# Fitting a minibinder to a surface of arginines and exposed rings

How can a small protein cover exposed nonpolar side chains while accommodating the charged arginines beside them? That is the problem at this site on a putative restriction endonuclease domain-containing protein from Kitasatospora.

Target sequence: MWSKWMNAPARGWTGEEIGDTEFPFSWELVDGLVTPVPLHDWWHDRVRDSLNAAVRPQAVEPVSVIGPTTLVFDPCNWVRPDMVVYDASGLDVRTTVTLPLRSVLLTVEVVVPATRSTDRFRKPAQYAGGGVPSYWRVERGDDDVPVVHEFRLDPEQGVHLPVAVHEGSLRTELPFPVEIDLKRLVRR

Starting binder, 65 residues with two helices: MEFNLKFSNDDGLFTEEDLEELQREFQDFIREAKSGGMSEEDIRRIRRQYMITRDYVETVIRLQQ

Folding the sequences together gives this model.
């Protein structure tokens, strides 16, 4: 039955209409069009998981880390970042279905060739429009070591502006003091 | 073959070349979508997303000045 959702009506689908339908792939909702998330390779999945493992122990309650997970921007726009850092204050695992955007402190995308344009252009625009304070775009660098491009929201202009490019190691104070040896994220 | 289609600037700053690349990417996508039979409704959705994204990139370029 999932295949019926691939043919969008003129108004587009809402995530509520799709509900708990099981798809054979991860998906996003782009202006009401069900859009498969591209298959990821080993490097992408390794870096995503290693980055999560490196960041999570450094978070201080109530700040927490999860991903990949779905964020709902509006009924027709559901986005699935690779990693999210969020303020868990007032959230209850028994009742919270998706993280409210206001709780999100950072979204992270780990780039593969198929998603590079999206991660450079559409995703930061969406995250900025949702008020997300920080964004990391993680690129495959030399020797497969990830390079982290860090951005911060200018709330008056509604855009993410570059803060730093981290190579070899990442040290930043937002969303909290974080230090990561990037070379260790891809053990070879 | 060059696997990296990245243009000259990857320090997080947007350039006029990024706007040109975004436009070419959109035009190529629409051409392929039309030949593949994509509905007019779906083409309109993609065009709307392109317009929003283009406006965002133009804004960032101005602020980088």
């Amino acid at each position: 039955m999932w295949s019926k959702w691939m043919n969008a009506p003129a108004r587009g689908w809402t995530g509520e209409e799709i509900g708990d339908t099981e798809f054979p792939f991860s998906w996003e909702l782009v202006d009401g069009l069900v859009t498969p998330v591209p298959l990821h390779d080993w490097w992408h999945d390794r870096v995503r998981d290693s980055l999560n493992a490196a960041v999570r122990p450094q978070a201080v309650e109530p700040v927490s880390v999860i991903g990949p997970t779905t964020l709902v921007f509006d009924p027709c726009n559901w986005v699935r970042p690779d990693m999210v850092v969020y303020d868990a204050s007032g959230l209850d695992v028994r009742t919270t279905v998706t993280l409210p955007l206001r709780s999100v402190l950072l979204t992270v995308e780990v780039v593969v060739p198929a998603t590079r344009s999206t991660d450079r252009f559409r995703k930061p625009a969406q995250y900025a429009g949702g008020g997300v304070p920080s964004y990391w775009r993680v690129e495959r660098g030399d020797d497969d070591v990830p390079v982290v491009h860090e951005f911060r929201l200018d709330p008056e202009q509604g855009v993410h502006l570059p803060v730093a490019v981290h190579e070899g190691s990442l040290r930043t104070e937002l969303p909290f003091p974080v230090e990561i040896d990037l070379k260790r994220l891809v053990r070879r | 073959m060059e696997f990296n289609l990245k243009f000259s600037n990857d320090d997080g700053l947007f350039t006029e070349e990024d706007l040109e690349e975004l436009q070419r990417e959109f035009q190529d996508f629409i051409r392929e979508a039309k030949s593949g039979g994509m509905s007019e409704e779906d083409i309109r959705r993609i065009r709307r997303q392109y317009m929003i994204t283009r406006d965002y990139v133009e804004t960032v370029i101005r602020l980088q000045q």

Nothing here is measured in a laboratory: the structures are predicted, and each effect is judged from the modelled interface. Every mutant carries replacements in the binder and is compared with the reference, the best design so far.

## 1. Positions 12 and 63

Q: What follows from changing loop glycine 12 to alanine and leucine 63 to threonine in helix 2?

A: Predicted binding is essentially unchanged, so the reference stays. Alanine's methyl rests on target Pro162, which glycine only grazed. Threonine keeps leucine's contact with target Gln157 and adds Leu161, suggesting that a smaller, more polar residue fits here.

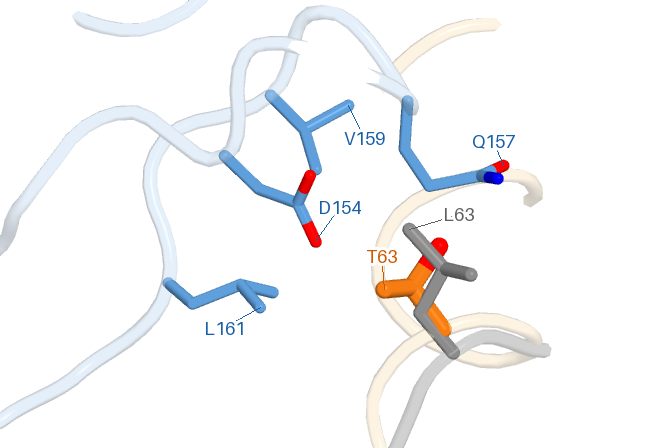
Leucine 63 to threonine near target Gln157 and Leu161, with the old side chain gray, the new one orange and target residues blue. In every panel, a dashed line is a polar contact in that particular model; the text counts only contacts that most of the models share.

## 2. Positions 22 and 42

Q: How does leucine 22 to valine in helix 1 fare with aspartate 42 to tyrosine in helix 2?

A: The mutant is predicted to bind more tightly and becomes the reference. Valine, like leucine, lies against target Phe121. Aspartate hardly reached the target, whereas tyrosine contacts its Arg11 and Asp31 and hydrogen-bonds to the Asp31 backbone. Trading a negative charge for a ring beside this acid plausibly helps, though the pose also shifts and neither replacement is tested alone.

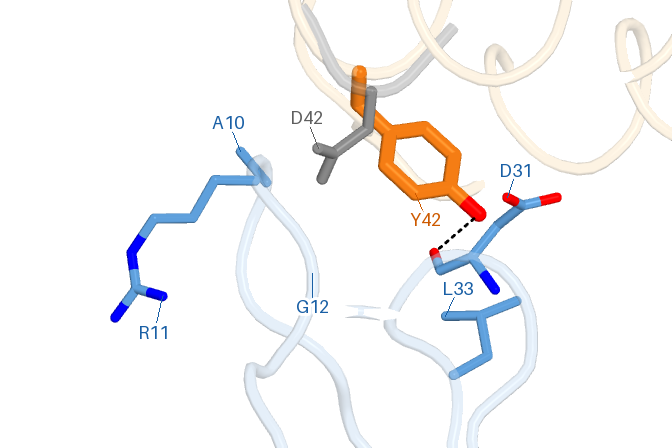
Aspartate 42 to tyrosine near target Arg11 and Asp31, with the old binder laid onto the new pose.

## 3. Positions 14 and 18

Q: What about loop phenylalanine 14 to methionine with aspartate 18 to phenylalanine in helix 1?

A: The calculation strongly disfavors the pair and cannot place the binder reliably. In the reference, both residues touch target Phe121, and Asp18 forms a salt bridge with target Arg120. Phenylalanine cannot supply that charge, a possible cause of the drop.

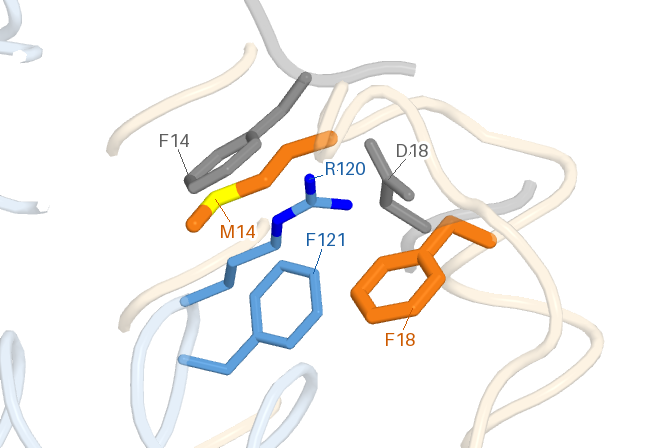
Phenylalanine 14 to methionine and aspartate 18 to phenylalanine, beside target Arg120 and Phe121.

## 4. Positions 18 and 60

Q: What happens with aspartate 18 to glutamine and, in helix 2, valine 60 to leucine?

A: Predicted binding is far weaker, with no trustworthy pose, and both are dropped. Glutamine is polar but neutral, so it cannot form the salt bridge to target Arg120. The longer leucine might also crowd target Pro162, where valine rests.

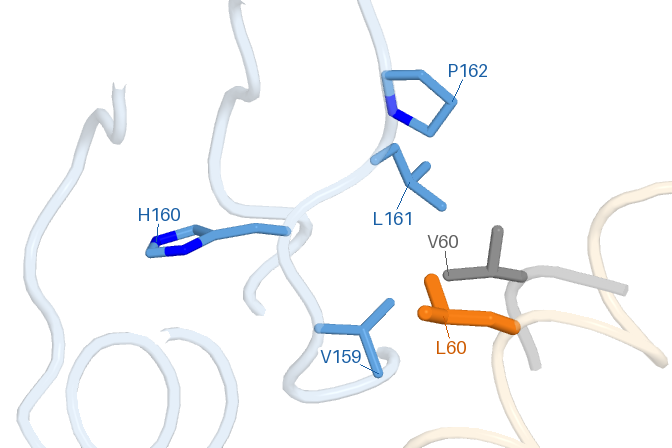
Valine 60 to leucine, near target Val159, Leu161 and Pro162.

## 5. Positions 18 and 49

Q: How does aspartate 18 to threonine do alongside glutamine 49 to glutamate in helix 2?

A: This mutant comes out behind in the prediction. Threonine still touches target Phe121 but loses the Arg120 salt bridge. Glutamate makes a new one with target Arg122, which glutamine merely brushed, and the pose shifts. The new charge pair apparently does not make up for what is lost.

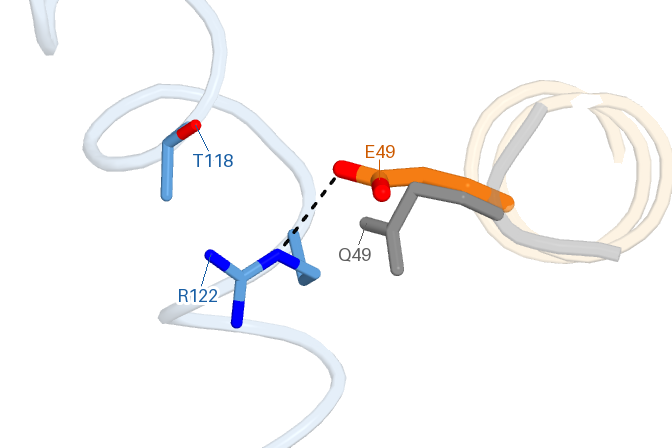
Glutamine 49 to glutamate near target Arg122, with the old binder laid onto the new pose.

## 6. Positions 56 and 57

Q: What comes of tyrosine 56 to phenylalanine and valine 57 to alanine, both in helix 2?

A: The modelled interaction gets much weaker, and the pose is uncertain. Tyr56 sits against target Pro124, Ala125, Val159 and His160, hydrogen-bonding to the His160 backbone, while Val57 touches target Phe121. Phenylalanine lacks the hydroxyl for that bond and alanine covers less surface, so either loss could matter.

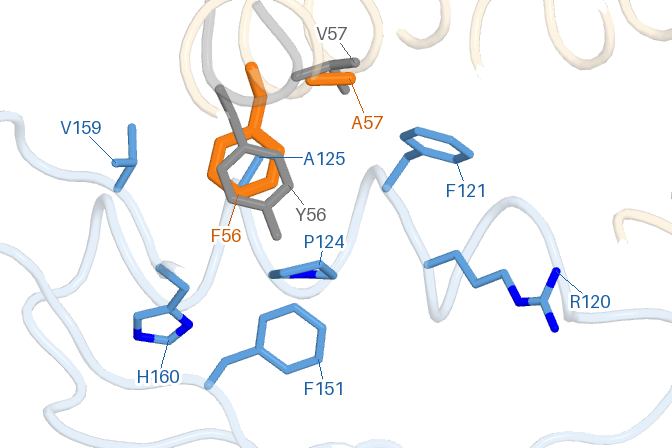
Tyrosine 56 to phenylalanine and valine 57 to alanine, near target Phe121, Pro124 and His160.

## 7. Positions 23 and 52

Q: What is the effect of glutamine 23 to arginine in helix 1 with isoleucine 52 to methionine in helix 2?

A: Together they are predicted to impair binding. Position 23 has no lasting target contact in either form, and methionine, like isoleucine, only skims target Ala125. The contacts do not explain this result.

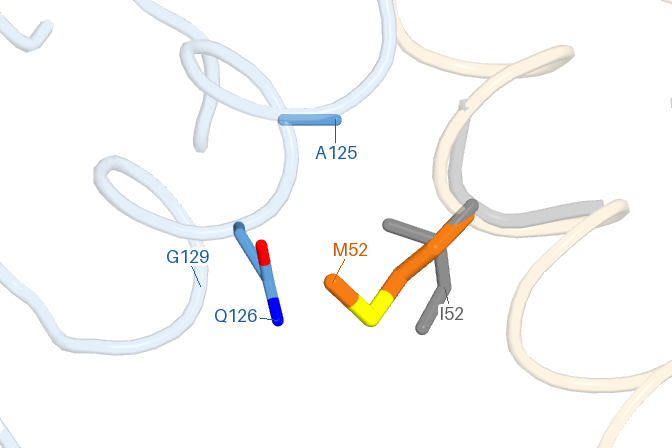
Isoleucine 52 to methionine, near target Ala125.

## 8. Positions 55 and 56

Q: How do aspartate 55 to asparagine and tyrosine 56 to histidine fare in helix 2?

A: The calculation favors this mutant, making it the reference. Position 55 stays clear of the target. Histidine keeps tyrosine's contacts, including the hydrogen bond to the target's His160 backbone, and its smaller polar ring may let the binder settle better. Binder Val60 gains contact with target Val159 and Leu161, and binder Glu21 pairs with target Arg116.

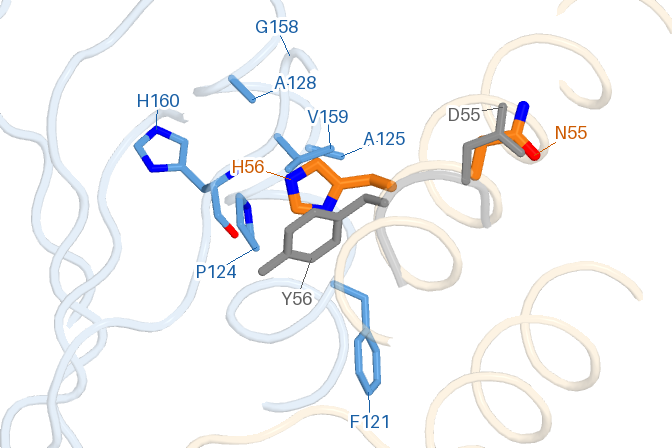
Tyrosine 56 to histidine and aspartate 55 to asparagine, near target Pro124, Val159 and His160.

## 9. Positions 5 and 14

Q: What do the loop replacements leucine 5 to phenylalanine and phenylalanine 14 to histidine do?

A: The prediction hardly moves, and neither is kept. Position 5 makes no consistent target contact before or after. Histidine takes over the contact with target Phe121, so a more polar ring seems acceptable at 14.

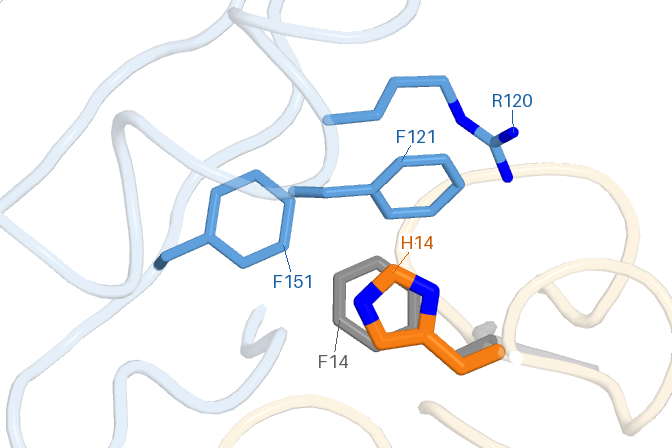
Phenylalanine 14 to histidine, near target Arg120 and Phe121.

## 10. Positions 38 and 42

Q: What follows from loop methionine 38 to glutamine with tyrosine 42 to leucine?

A: Predicted binding holds level, so the reference stands. Leucine gives up tyrosine's contacts with target Arg11 and Asp31 and touches Ala8 instead. Glutamine trades methionine's contact with target Ala10 for one with Leu33 and hydrogen bonds to the Met6 and Ala8 backbone. Those gains may offset the losses.

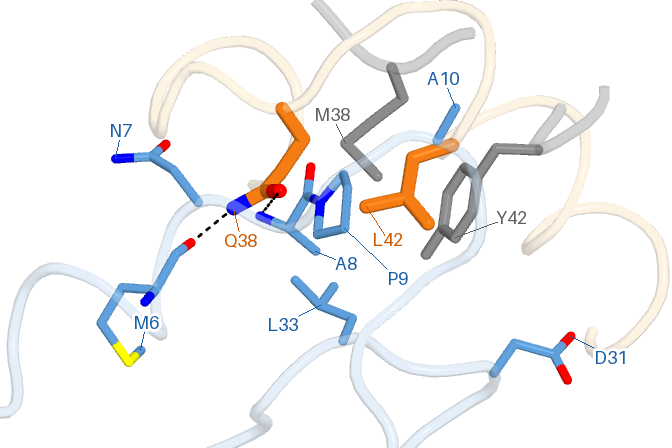
Tyrosine 42 to leucine and methionine 38 to glutamine, near target Met6, Ala8 and Asp31.

## 11. Positions 21 and 56

Q: What about glutamate 21 to glutamine in helix 1 with histidine 56 to tyrosine?

A: The mutant is predicted to bind more weakly. Glutamine still touches target Phe121 but loses the Arg116 salt bridge. Tyrosine adds contact with target Phe121 yet makes no hydrogen bond to the His160 backbone, and binder Val60 leaves target Val159 and Leu161. This fits a preference for histidine, though the lost charge may contribute.

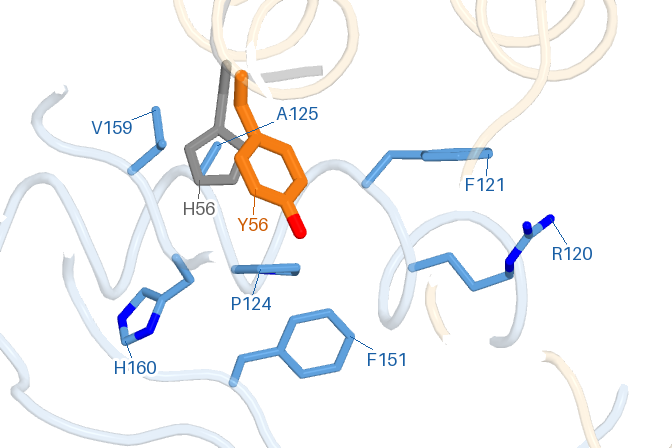
Histidine 56 to tyrosine, near target Phe121, Pro124 and His160.

## 12. Positions 13 and 37

Q: How do leucine 13 to phenylalanine and glycine 37 to alanine fare in the loops?

A: The modelled interaction gets weaker. Phenylalanine, like leucine, scarcely reaches target Pro162, and alanine loses glycine's faint contact with target Ala10. These contacts explain little, although glycine may allow a turn that alanine strains.

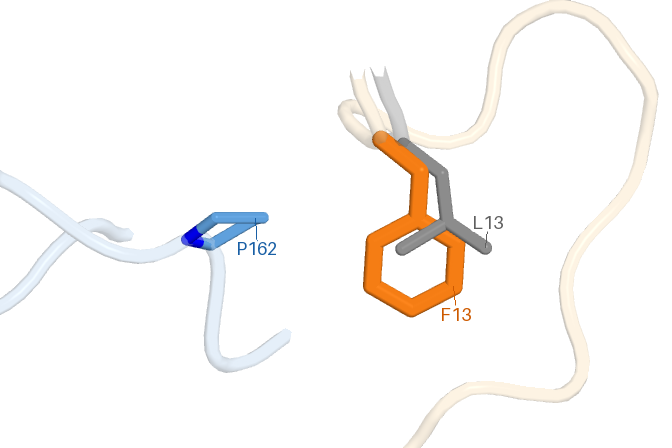
Leucine 13 to phenylalanine, near target Pro162.

## 13. Positions 59 and 63

Q: What happens with threonine 59 to aspartate and leucine 63 to valine in helix 2?

A: The two designs finish about even in the prediction, and the reference remains. The pose shifts, and aspartate largely loses threonine's contact with target Val159. Valine retains target Gln157 and Leu161, again suggesting that position 63 tolerates a smaller residue.

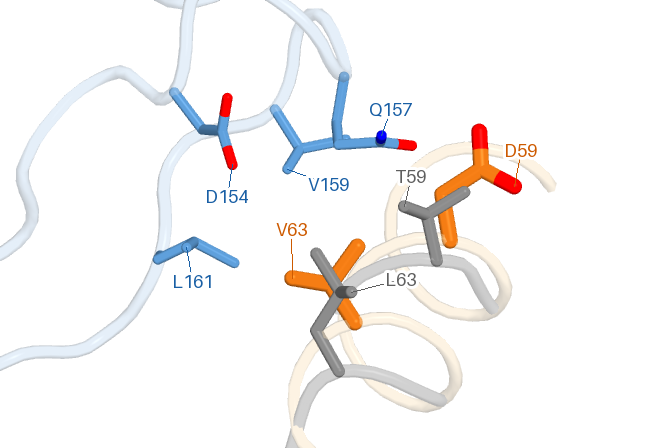
Leucine 63 to valine and threonine 59 to aspartate, near target Gln157, Val159 and Leu161.

## 14. Positions 18 and 63

Q: What is the effect of aspartate 18 to valine with leucine 63 to phenylalanine?

A: The calculation disfavors them. Valine keeps contact with target Phe121 but cannot pair with Arg120. Phenylalanine touches target Leu161 but loses Gln157, and the pose shifts. Every mutant lacking Asp18 has fallen behind, which points to its charge, although each carries a second replacement.

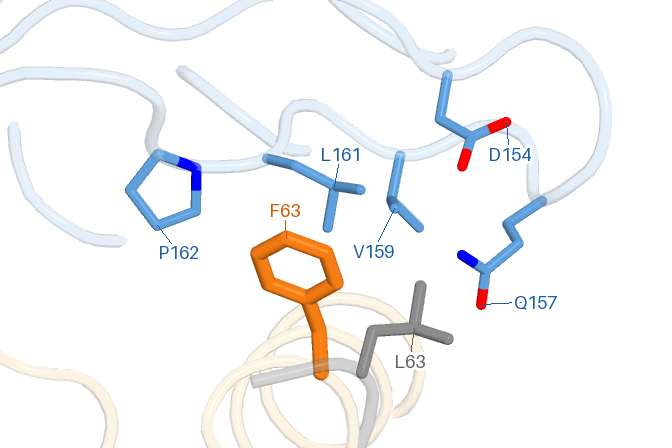
Leucine 63 to phenylalanine, near target Gln157 and Leu161.

## 15. Positions 22 and 64

Q: What comes of valine 22 to leucine with glutamine 64 to methionine in helix 2?

A: They are predicted to improve binding, and the mutant becomes the reference. Leucine keeps the contact with target Phe121. Methionine settles on target Pro162, which glutamine only grazed, a plausible nonpolar match. Binder Asp10 also gains salt bridges with target Arg116, Arg120 and Arg137, while binder Glu21 loses its own. Neither replacement can take sole credit.

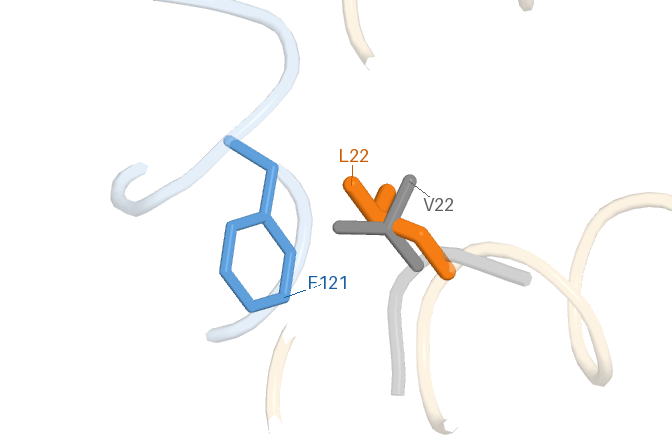
Valine 22 to leucine, beside target Phe121.

## 16. Positions 35 and 38

Q: How does serine 35 to alanine in helix 1 do with methionine 38 to leucine?

A: The mutant falls behind in the prediction. Position 35 stays away from the target. Methionine rests on target Pro9 and Ala10, which leucine barely reaches. Being shorter, and unable to hydrogen-bond as glutamine did, leucine may have little to offer here.

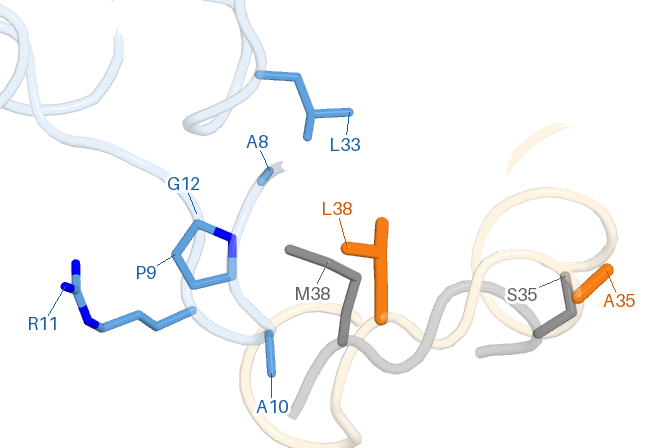
Methionine 38 to leucine and serine 35 to alanine, near target Pro9 and Ala10.

## What this target wants from a binder

Mutant 15 is the best overall, with a confidently modelled interface and predicted binding far stronger than the start's. It carries Tyr42, Asn55, His56 and Met64, with position 22 back at leucine.

Final sequence: MEFNLKFSNDDGLFTEEDLEELQREFQDFIREAKSGGMSEEYIRRIRRQYMITRNHVETVIRLMQ

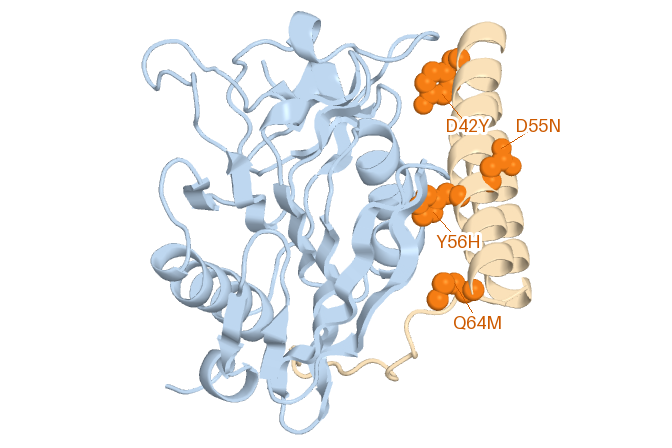
The final complex, with the target pale blue, the binder pale orange and side chains that differ from the start as orange spheres.

The predictions favor acidic binder residues facing the target's arginines, most clearly Asp18 opposite Arg120, with Asp10 nearby. Around target Phe121, they favor a ring at binder position 14 and leucine or valine at 22. At 56, they favor a ring that can hydrogen-bond to the target's His160 backbone, with histidine in the best designs. Binder Val60 and Met64 give nonpolar cover to target Val159, Leu161 and Pro162. Binder Met38 and Tyr42 hold the target loops around Ala10 and Asp31, where a glutamine and leucine pair does about as well.

The predictions argue against neutralizing Asp18 and against pairing phenylalanine at 56 with alanine at 57. Extra bulk at 60 or 63 and leucine at 38 also appear only in disfavored mutants, though each comes with a second replacement that may share the blame.